The target was the ferredoxin subunit of methanesulfonate monooxygenase from Pseudomonadota, and the binder a single-chain miniprotein.

Target sequence: MTWQKVCAADDIANNTLQRFEVDGVAIVVANYGDGFQAIAPYCPHMEEPLHESGILETSGVLTCSKHLWQWDIRTGEMVGMAEKSLLCYEIKVEAGDVLINLEKELVYEYDEEDELDDDDFFN

Starting binder sequence: SEAMRRAMRKERYQELAPIRDRHIGDLLDLKKRLEAAGGGEKARVEEEIQALTAITMGIPAEMAQLRAQ

Folding the sequences together gives this model.
Amino acid sequence: MTWQKVCAADDIANNTLQRFEVDGVAIVVANYGDGFQAIAPYCPHMEEPLHESGILETSGVLTCSKHLWQWDIRTGEMVGMAEKSLLCYEIKVEAGDVLINLEKELVYEYDEEDELDDDDFFN
Amino acid sequence: SEAMRRAMRKERYQELAPIRDRHIGDLLDLKKRLEAAGGGEKARVEEEIQALTAITMGIPAEMAQLRAQ
């Protein structure tokens, strides 16, 4: 069975992202007010934890504060400067529980330049 | 020369980085306020986030362009 409970819906406040471990896999669940989204825990740009750096507005825009990449949290689609979409898990709410379809861990592939600190790139 | 042009890009990049870092810090403060806010205060905080994001957005765009040259 690939559907697994992550948390109770009431565990995640509006406009927040929280990190969970489900069957040994780290994931982030976002509550954007009108619903929930489950995503890989890091920014598509670099390994920046989105539960810490992510700013989630009621409109559904998620901004990573590090380099200001943005996405529509409802779809994972890029907004503005972002060059990679969010990797999203299938998600549903049943009887007040948030569940995700965890068939495999979703991970980004980062290139070497994207993983350099901004200040280190010129050195 | 190419070395001189790279050094000038590095200098501009280093000039922008602390400004960006200050703005990121302010955005993270607004994130905390947003998460604690309710009602009308939430809307006001979101307006501040949108305004600061718009002001800040030019800095990482220029820094990215300097890296790409």

Every structure and every outcome described here was computed by a model; none was measured in an experiment.

The first trial made three replacements, L28→Y/K31→V/M57→N, and their predicted effect on binding, judged against the starting design, was a reduction. In helix 1, K31 had hydrogen-bonded to the backbone of the target's G54 and lain against I55; V31 touched S65 and L68 instead. Y28 moved from S65 to L68, and in helix 2 N57 gave up L68 and M81 for V79 and the backbone of G80. The whole binder shifted. Valine has no amine with which to replace lysine's hydrogen bond, which may have contributed. The starting design remained the incumbent.

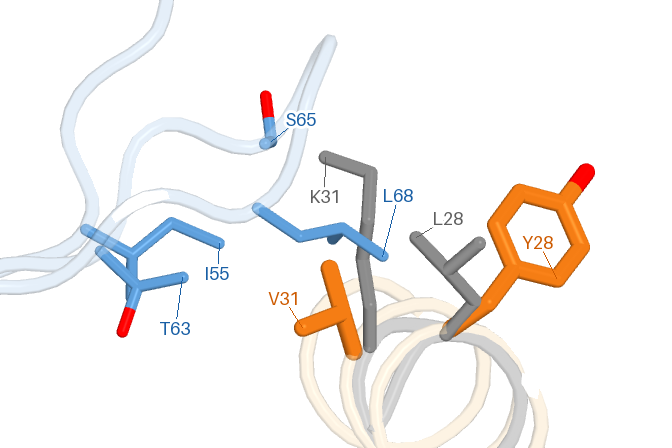
L28→Y/K31→V near the target's I55, T63, S65 and L68 (blue), with the old side chains in gray and the new in orange. Each close-up shows one of several predicted models, with close polar atoms joined by dashes; the discussion ignores those that don't recur across predictions.

When introduced together into helix 1, R20→Q/L34→V/E35→N were predicted to impair binding severely. R20 had formed a salt bridge with the target's D118; Q20 made only slight contact with K66 and H67. V34 lost the touch on N15 that L34 had supplied, and N35 kept only a weak hold near N15 and T16. The likeliest reason is charge: glutamine is neutral and cannot pair ionically with an aspartate. The incumbent was unchanged.

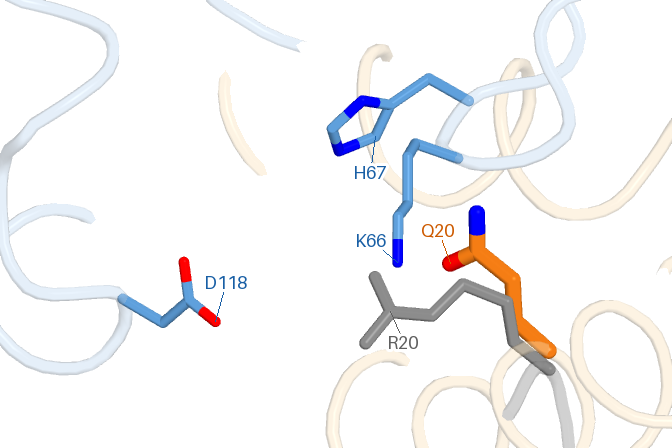
R20→Q, shown with the target's K66, H67 and D118.

With R6→A/L28→F/E46→A in place, the target was predicted to be engaged far worse than by the incumbent. R6, near the start of helix 1, had bonded to the backbone of the target's F122 and lain against its ring. E46, in helix 2, had hydrogen-bonded to T58 despite sitting close to the like-charged E57, while L28 touched S65. The model found no reliable placement for the variant, so no new contacts can be described. Alanine can make neither set of side-chain hydrogen bonds, a plausible part of the loss. The starting design was kept.

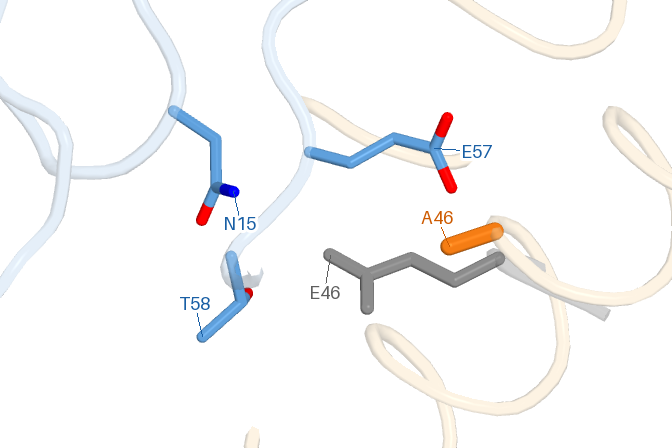
E46→A, with the variant laid onto the earlier pose beside the target's N15, E57 and T58.

The next trial combined R20→N/I24→H/L27→W, all in helix 1, and on the model's showing the set was a heavy loser for binding. Before it, R20 paired with the target's D118, I24 lay over S65 and K66, and L27 rested on I55. Afterwards the binder had no dependable position. Asparagine is shorter than arginine and uncharged, so the pairing with D118 could not have survived; how much the other two replacements mattered is unknown. The incumbent stood.

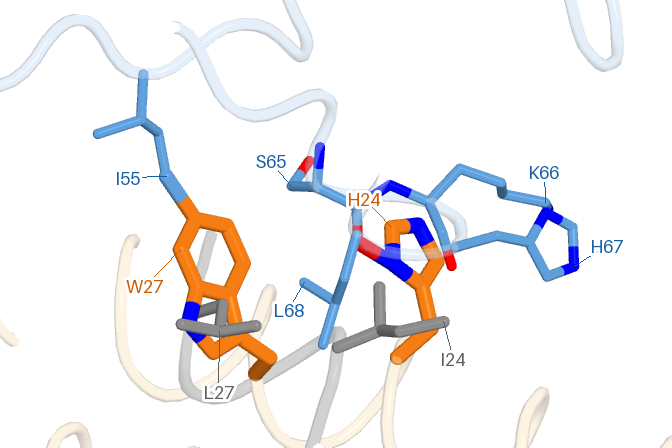
I24→H/L27→W, shown with the target's I55, S65, K66, H67 and L68.

The predicted effect of Y13→W/I24→A/I49→Y, judged against the incumbent, was a large reduction. Y13, in helix 1, had hydrogen-bonded to the target's D118 and touched F122. W13 lay against M81, F121, F122 and N123, but the bond to D118 was gone. A24 touched S65 and L68, and Y49, in helix 2, kept I55 and E57 and added a hydrogen bond to E57. The binder moved, and R6, L27 and L34 lost contacts. Tryptophan's bulk may have helped to displace it, showing that more local contact need not mean a better fit. Nothing was carried forward.

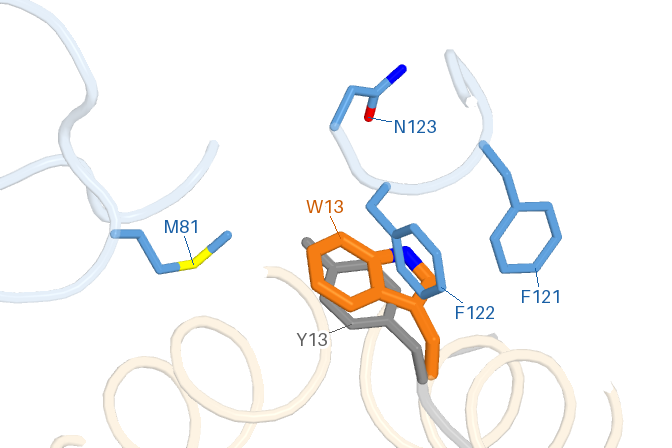
Y13→W, with the old binder laid onto the new pose near the target's M81, F121, F122 and N123.

When introduced into this binder, R20→D/T56→M/R67→I were predicted to impair binding. D20 no longer held the target's D118, and I67, near the end of helix 2, lost both the bond to the backbone of E113 and the contacts with F121 and F122 that R67 had made. M56 still met L68, as T56 had. The pose shifted. An aspartate facing an aspartate should repel rather than attract, which suits the result, though the trial does not separate the three replacements. The incumbent remained.

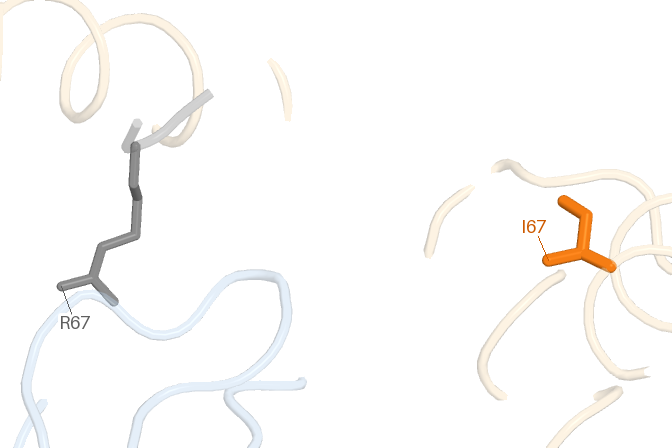
R67→I, with the old binder laid onto the new pose and no target residue close enough to be drawn.

With three helix 2 replacements in place, I49→L/Q50→N/R67→F, the target was predicted to be engaged far worse than by the incumbent. I49 had lain against the target's I55 and E57, Q50 had hydrogen-bonded to E57, and R67 had reached E113, F121 and F122. The variant could not be placed with any assurance. Its contacts therefore explain nothing directly, though phenylalanine certainly lacks the charge and hydrogen-bonding groups of R67. The starting design was retained.

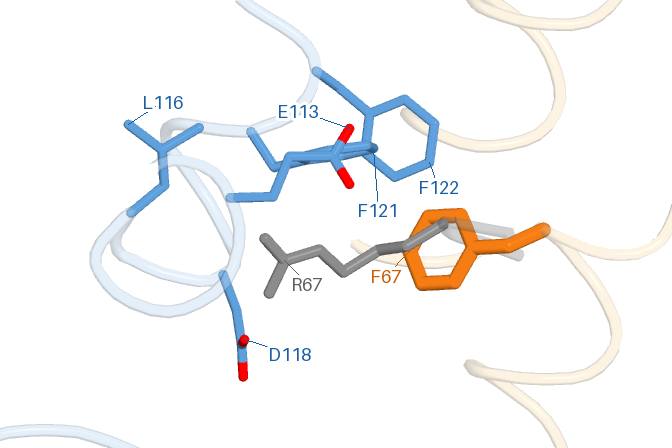
R67→F, with the variant laid onto the earlier pose near the target's E113, L116, D118, F121 and F122.

The combination R6→L/R20→I/E46→A would be called a marked loser for binding, again by prediction. It removed the side chains that had bonded to the backbone of the target's F122, paired with D118 and hydrogen-bonded to T58. No trustworthy pose emerged. Three polar or charged side chains gave way to nonpolar ones, so their interactions with the target could not be replaced in kind. The incumbent was still the starting design.

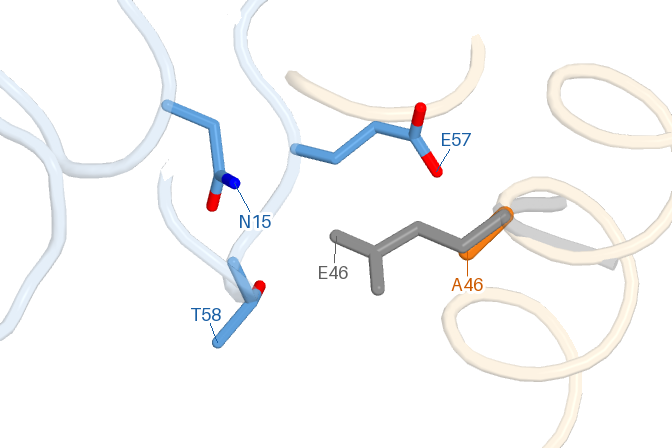
E46→A, with the variant laid onto the earlier pose near the target's N15, E57 and T58.

The predicted effect of I24→R/Q50→R/R67→K on binding, judged against the incumbent, was an improvement. R24 kept I24's contacts with the target's S65 and K66 while adding a salt bridge with E48 and hydrogen bonds to S53 and S65. R50 turned a hydrogen bond with E57 into a salt bridge. K67 gave up the backbone of E113 and the contact with F122 but gained a salt bridge with D118 and stayed on F121. All three new side chains now faced acidic partners, which probably helped, though the trial did not show which mattered most. This design became the new incumbent, with all three replacements carried forward.

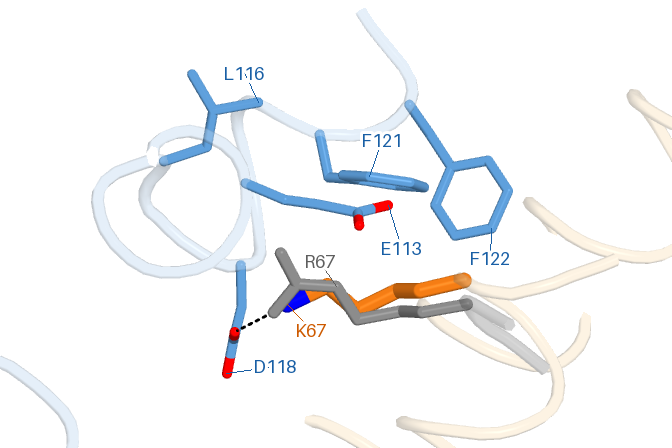
R67→K, shown with the target's E113, L116, D118, F121 and F122.

When introduced into the new incumbent, R24→I/E35→Q/K67→R were predicted to impair binding greatly. I24 kept the target's S65 and K66 but lost E48 and S53. R67 returned to the backbone of E113 and to F121 and F122, giving up the salt bridge with D118, while Q35 still touched T16. The loss of two salt bridges offers a reasonable explanation, without apportioning blame. All three replacements were dropped.

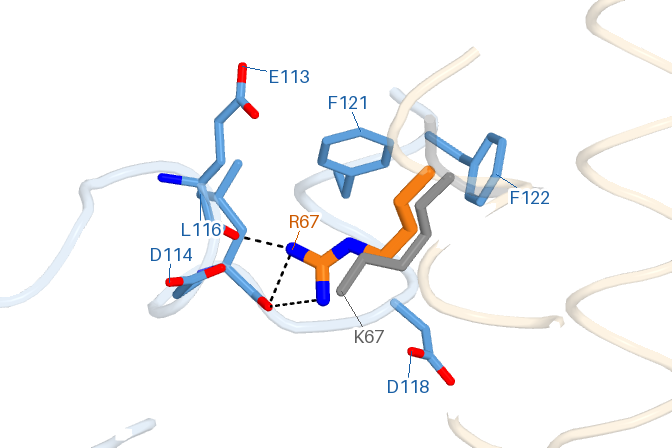
K67→R, shown with the target's E113, D114, L116, D118, F121 and F122.

With E46→R alone in place, the target was predicted to be engaged worse than by the incumbent. On paper, arginine should suit the nearby E57 of the target better than glutamate does. Yet R46 merely touched T58, losing the hydrogen bonds to it, and R24 lost its bond to S65. Arginine's greater size and opposite charge may have disturbed an arrangement already built around E46. E46 was kept.

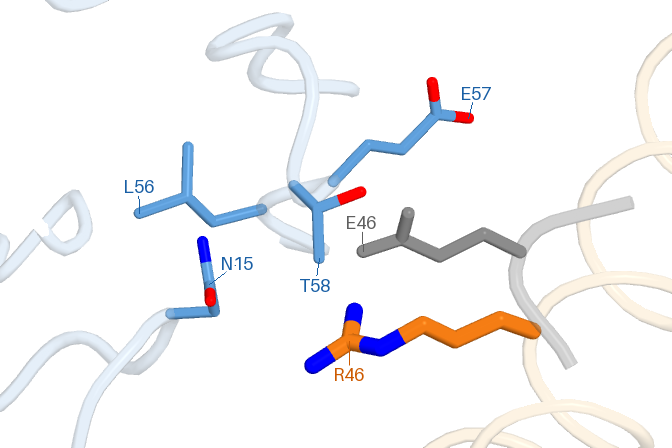
E46→R, shown with the target's N15, L56, E57 and T58.

Y13→F/L27→N/K31→F, all in helix 1, formed a set that the model judged a severe loser for binding. Y13 had bonded to the target's D118, L27 had covered I55, and K31 had reached the backbone of G54. The altered binder settled in no convincing position. Phenylalanine lacks both tyrosine's hydroxyl and lysine's amine, so neither hydrogen bond could be remade. The incumbent held.

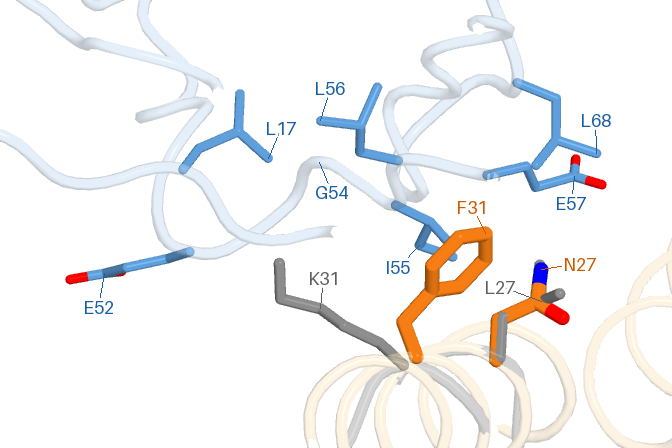
L27→N/K31→F, with the variant laid onto the earlier pose near the target's L17, E52, G54, I55, L56, E57 and L68.

The predicted effect of K10→L/M57→F/K67→Q, judged against the incumbent, was neutral. L10, in helix 1, lost a hydrogen bond to the target's N123 but lay against both F121 and F122. F57 kept M81 and lost L68. Q67 exchanged the salt bridge with D118 for a hydrogen bond to the backbone of D117, touching L116 and F121. New nonpolar and polar contacts may have offset those lost. With no predicted gain, the incumbent stayed as it was.

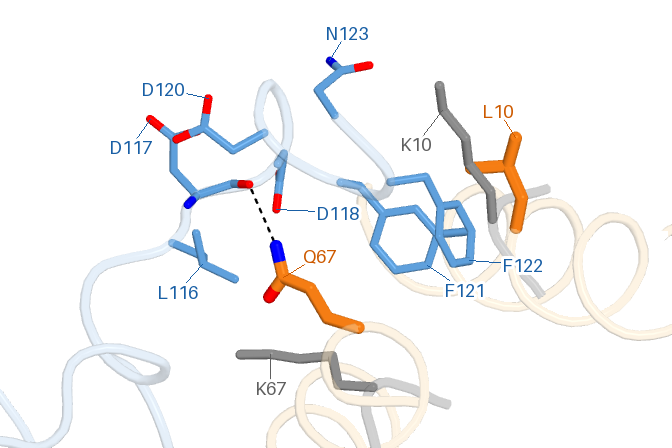
K10→L/K67→Q, shown with the target's L116, D117, D118, D120, F121, F122 and N123.

When introduced together, R9→A/E46→Q/R50→F were predicted to impair binding. A9 still touched the target's F122. Q46 kept hydrogen bonds to T58 and gained one to E57, but F50 made no lasting contact, where R50 had formed a salt bridge with E57. A phenylalanine cannot supply that charge, a likely contributor. None of the three was adopted.

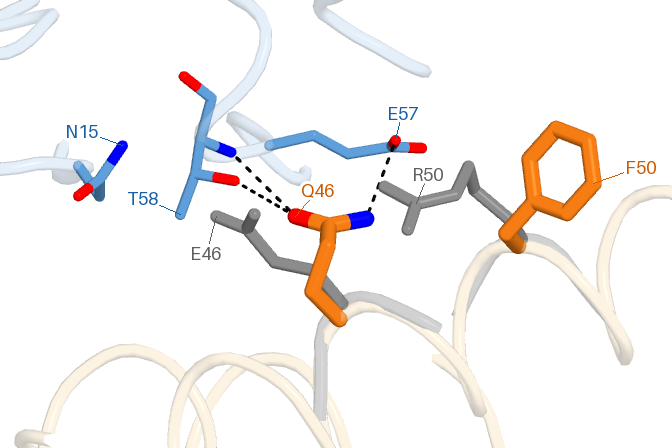
E46→Q/R50→F, shown with the target's N15, E57 and T58.

With only R50→Q in place, the target was predicted to be engaged far worse than by the incumbent. This undid one of the replacements adopted earlier, and the model could no longer place the binder securely. Glutamine is neutral and cannot form R50's salt bridge with the target's E57. The size of the loss goes beyond what one contact readily explains, but here the replacement stood alone. R50 was kept.

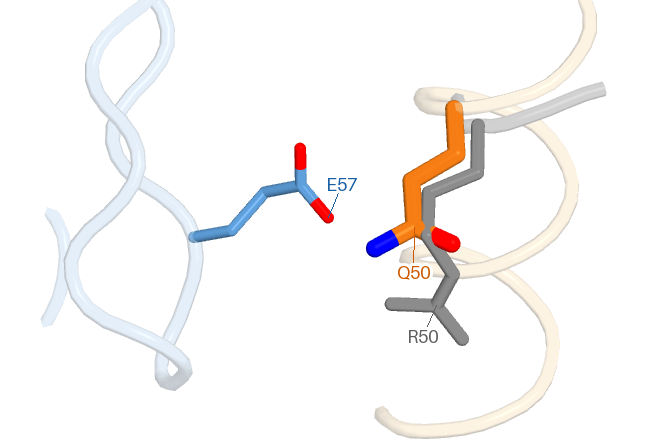
R50→Q, with the variant laid onto the earlier pose beside the target's E57.

E46→Q, also tried singly, was by prediction a loser for binding. Q46 looked well satisfied, with hydrogen bonds to the target's E57 and T58. Elsewhere, however, R50 lost its salt bridge with E57, and L34 its contact with N15. The neutral side chain may have upset the balance of charge around E57. The incumbent again kept E46.

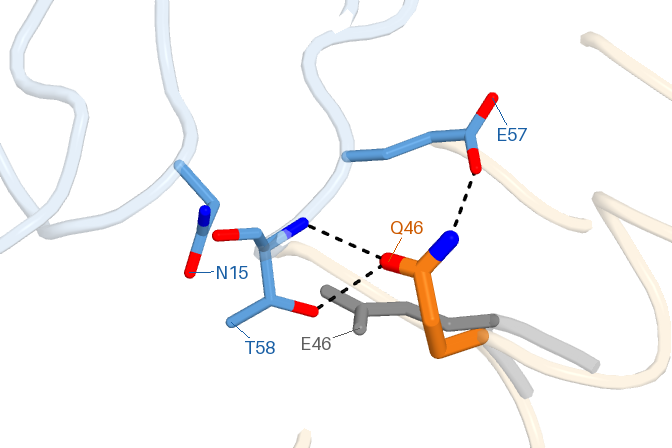
E46→Q, shown with the target's N15, E57 and T58.

The predicted effect of P60→L on binding, judged against the incumbent, was an improvement. L60, in helix 2, still lay against the target's H67 and L68, as P60 had, and nearby M57 gained a contact with Q70. Leucine is a larger nonpolar side chain than proline and may have filled this surface better, although the listed contacts changed little. The replacement was carried forward.

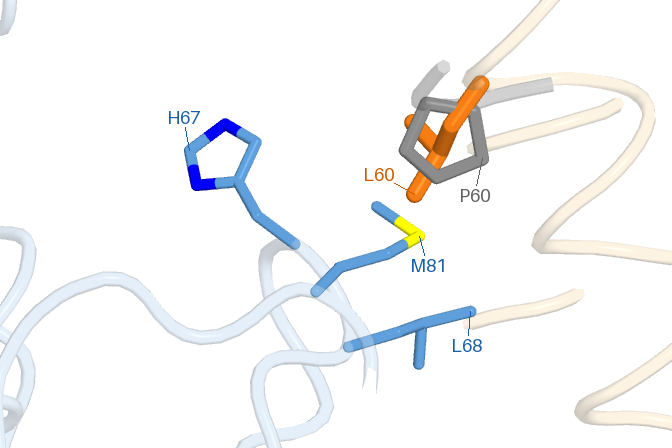
P60→L, shown with the target's H67, L68 and M81.

This last design was the overall best, predicted to bind far better than the starting one. It carried I24→R, Q50→R, P60→L and R67→K.

Final binder sequence: SEAMRRAMRKERYQELAPIRDRHRGDLLDLKKRLEAAGGGEKARVEEEIRALTAITMGILAEMAQLKAQ

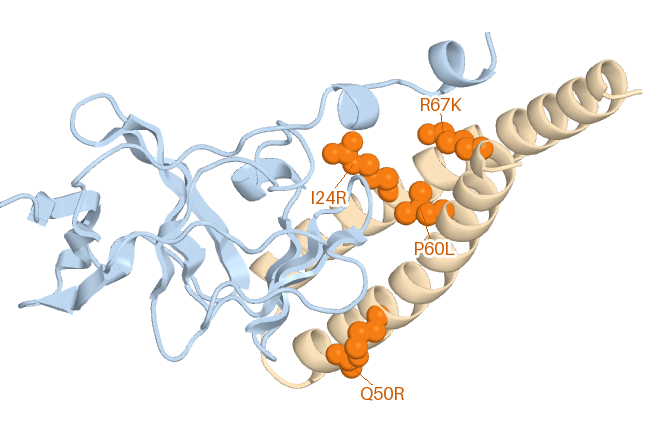
The whole complex, with the target in pale blue, the binder in pale orange and the side chains that differ from the start as orange spheres.

The predictions favored a binder that meets this target's acidic residues with basic side chains and its nonpolar patches with well-fitted nonpolar ones. The clearest lesson concerned position 50, where arginine faced the target's E57 and glutamine alone cost a great deal. Position 46 favored glutamate, since both arginine and glutamine were worse on their own; its closeness to E57 warns against judging a residue by one neighbor's charge. At position 60, leucine was preferred to proline over H67 and L68.

Other lessons are less certain, because the replacements came in groups. Arginine at 20, opposite D118, was never replaced without a predicted loss, and arginine at 24 served well near E48 and S53. Lysine at 31, reaching the backbone of G54, and tyrosine at 13, bonding to D118, also seemed worth keeping. Position 67 suited lysine and apparently tolerated glutamine, whereas isoleucine and phenylalanine appeared only in losing sets. Leucine at 27 and isoleucine at 49 covered I55, and methionine at 57 met L68 and M81, with phenylalanine apparently tolerated there. What the predictions advised against was stripping charge from the contacts with D118 and E57, or trading a side chain that fits for a bulkier one merely to gain contacts.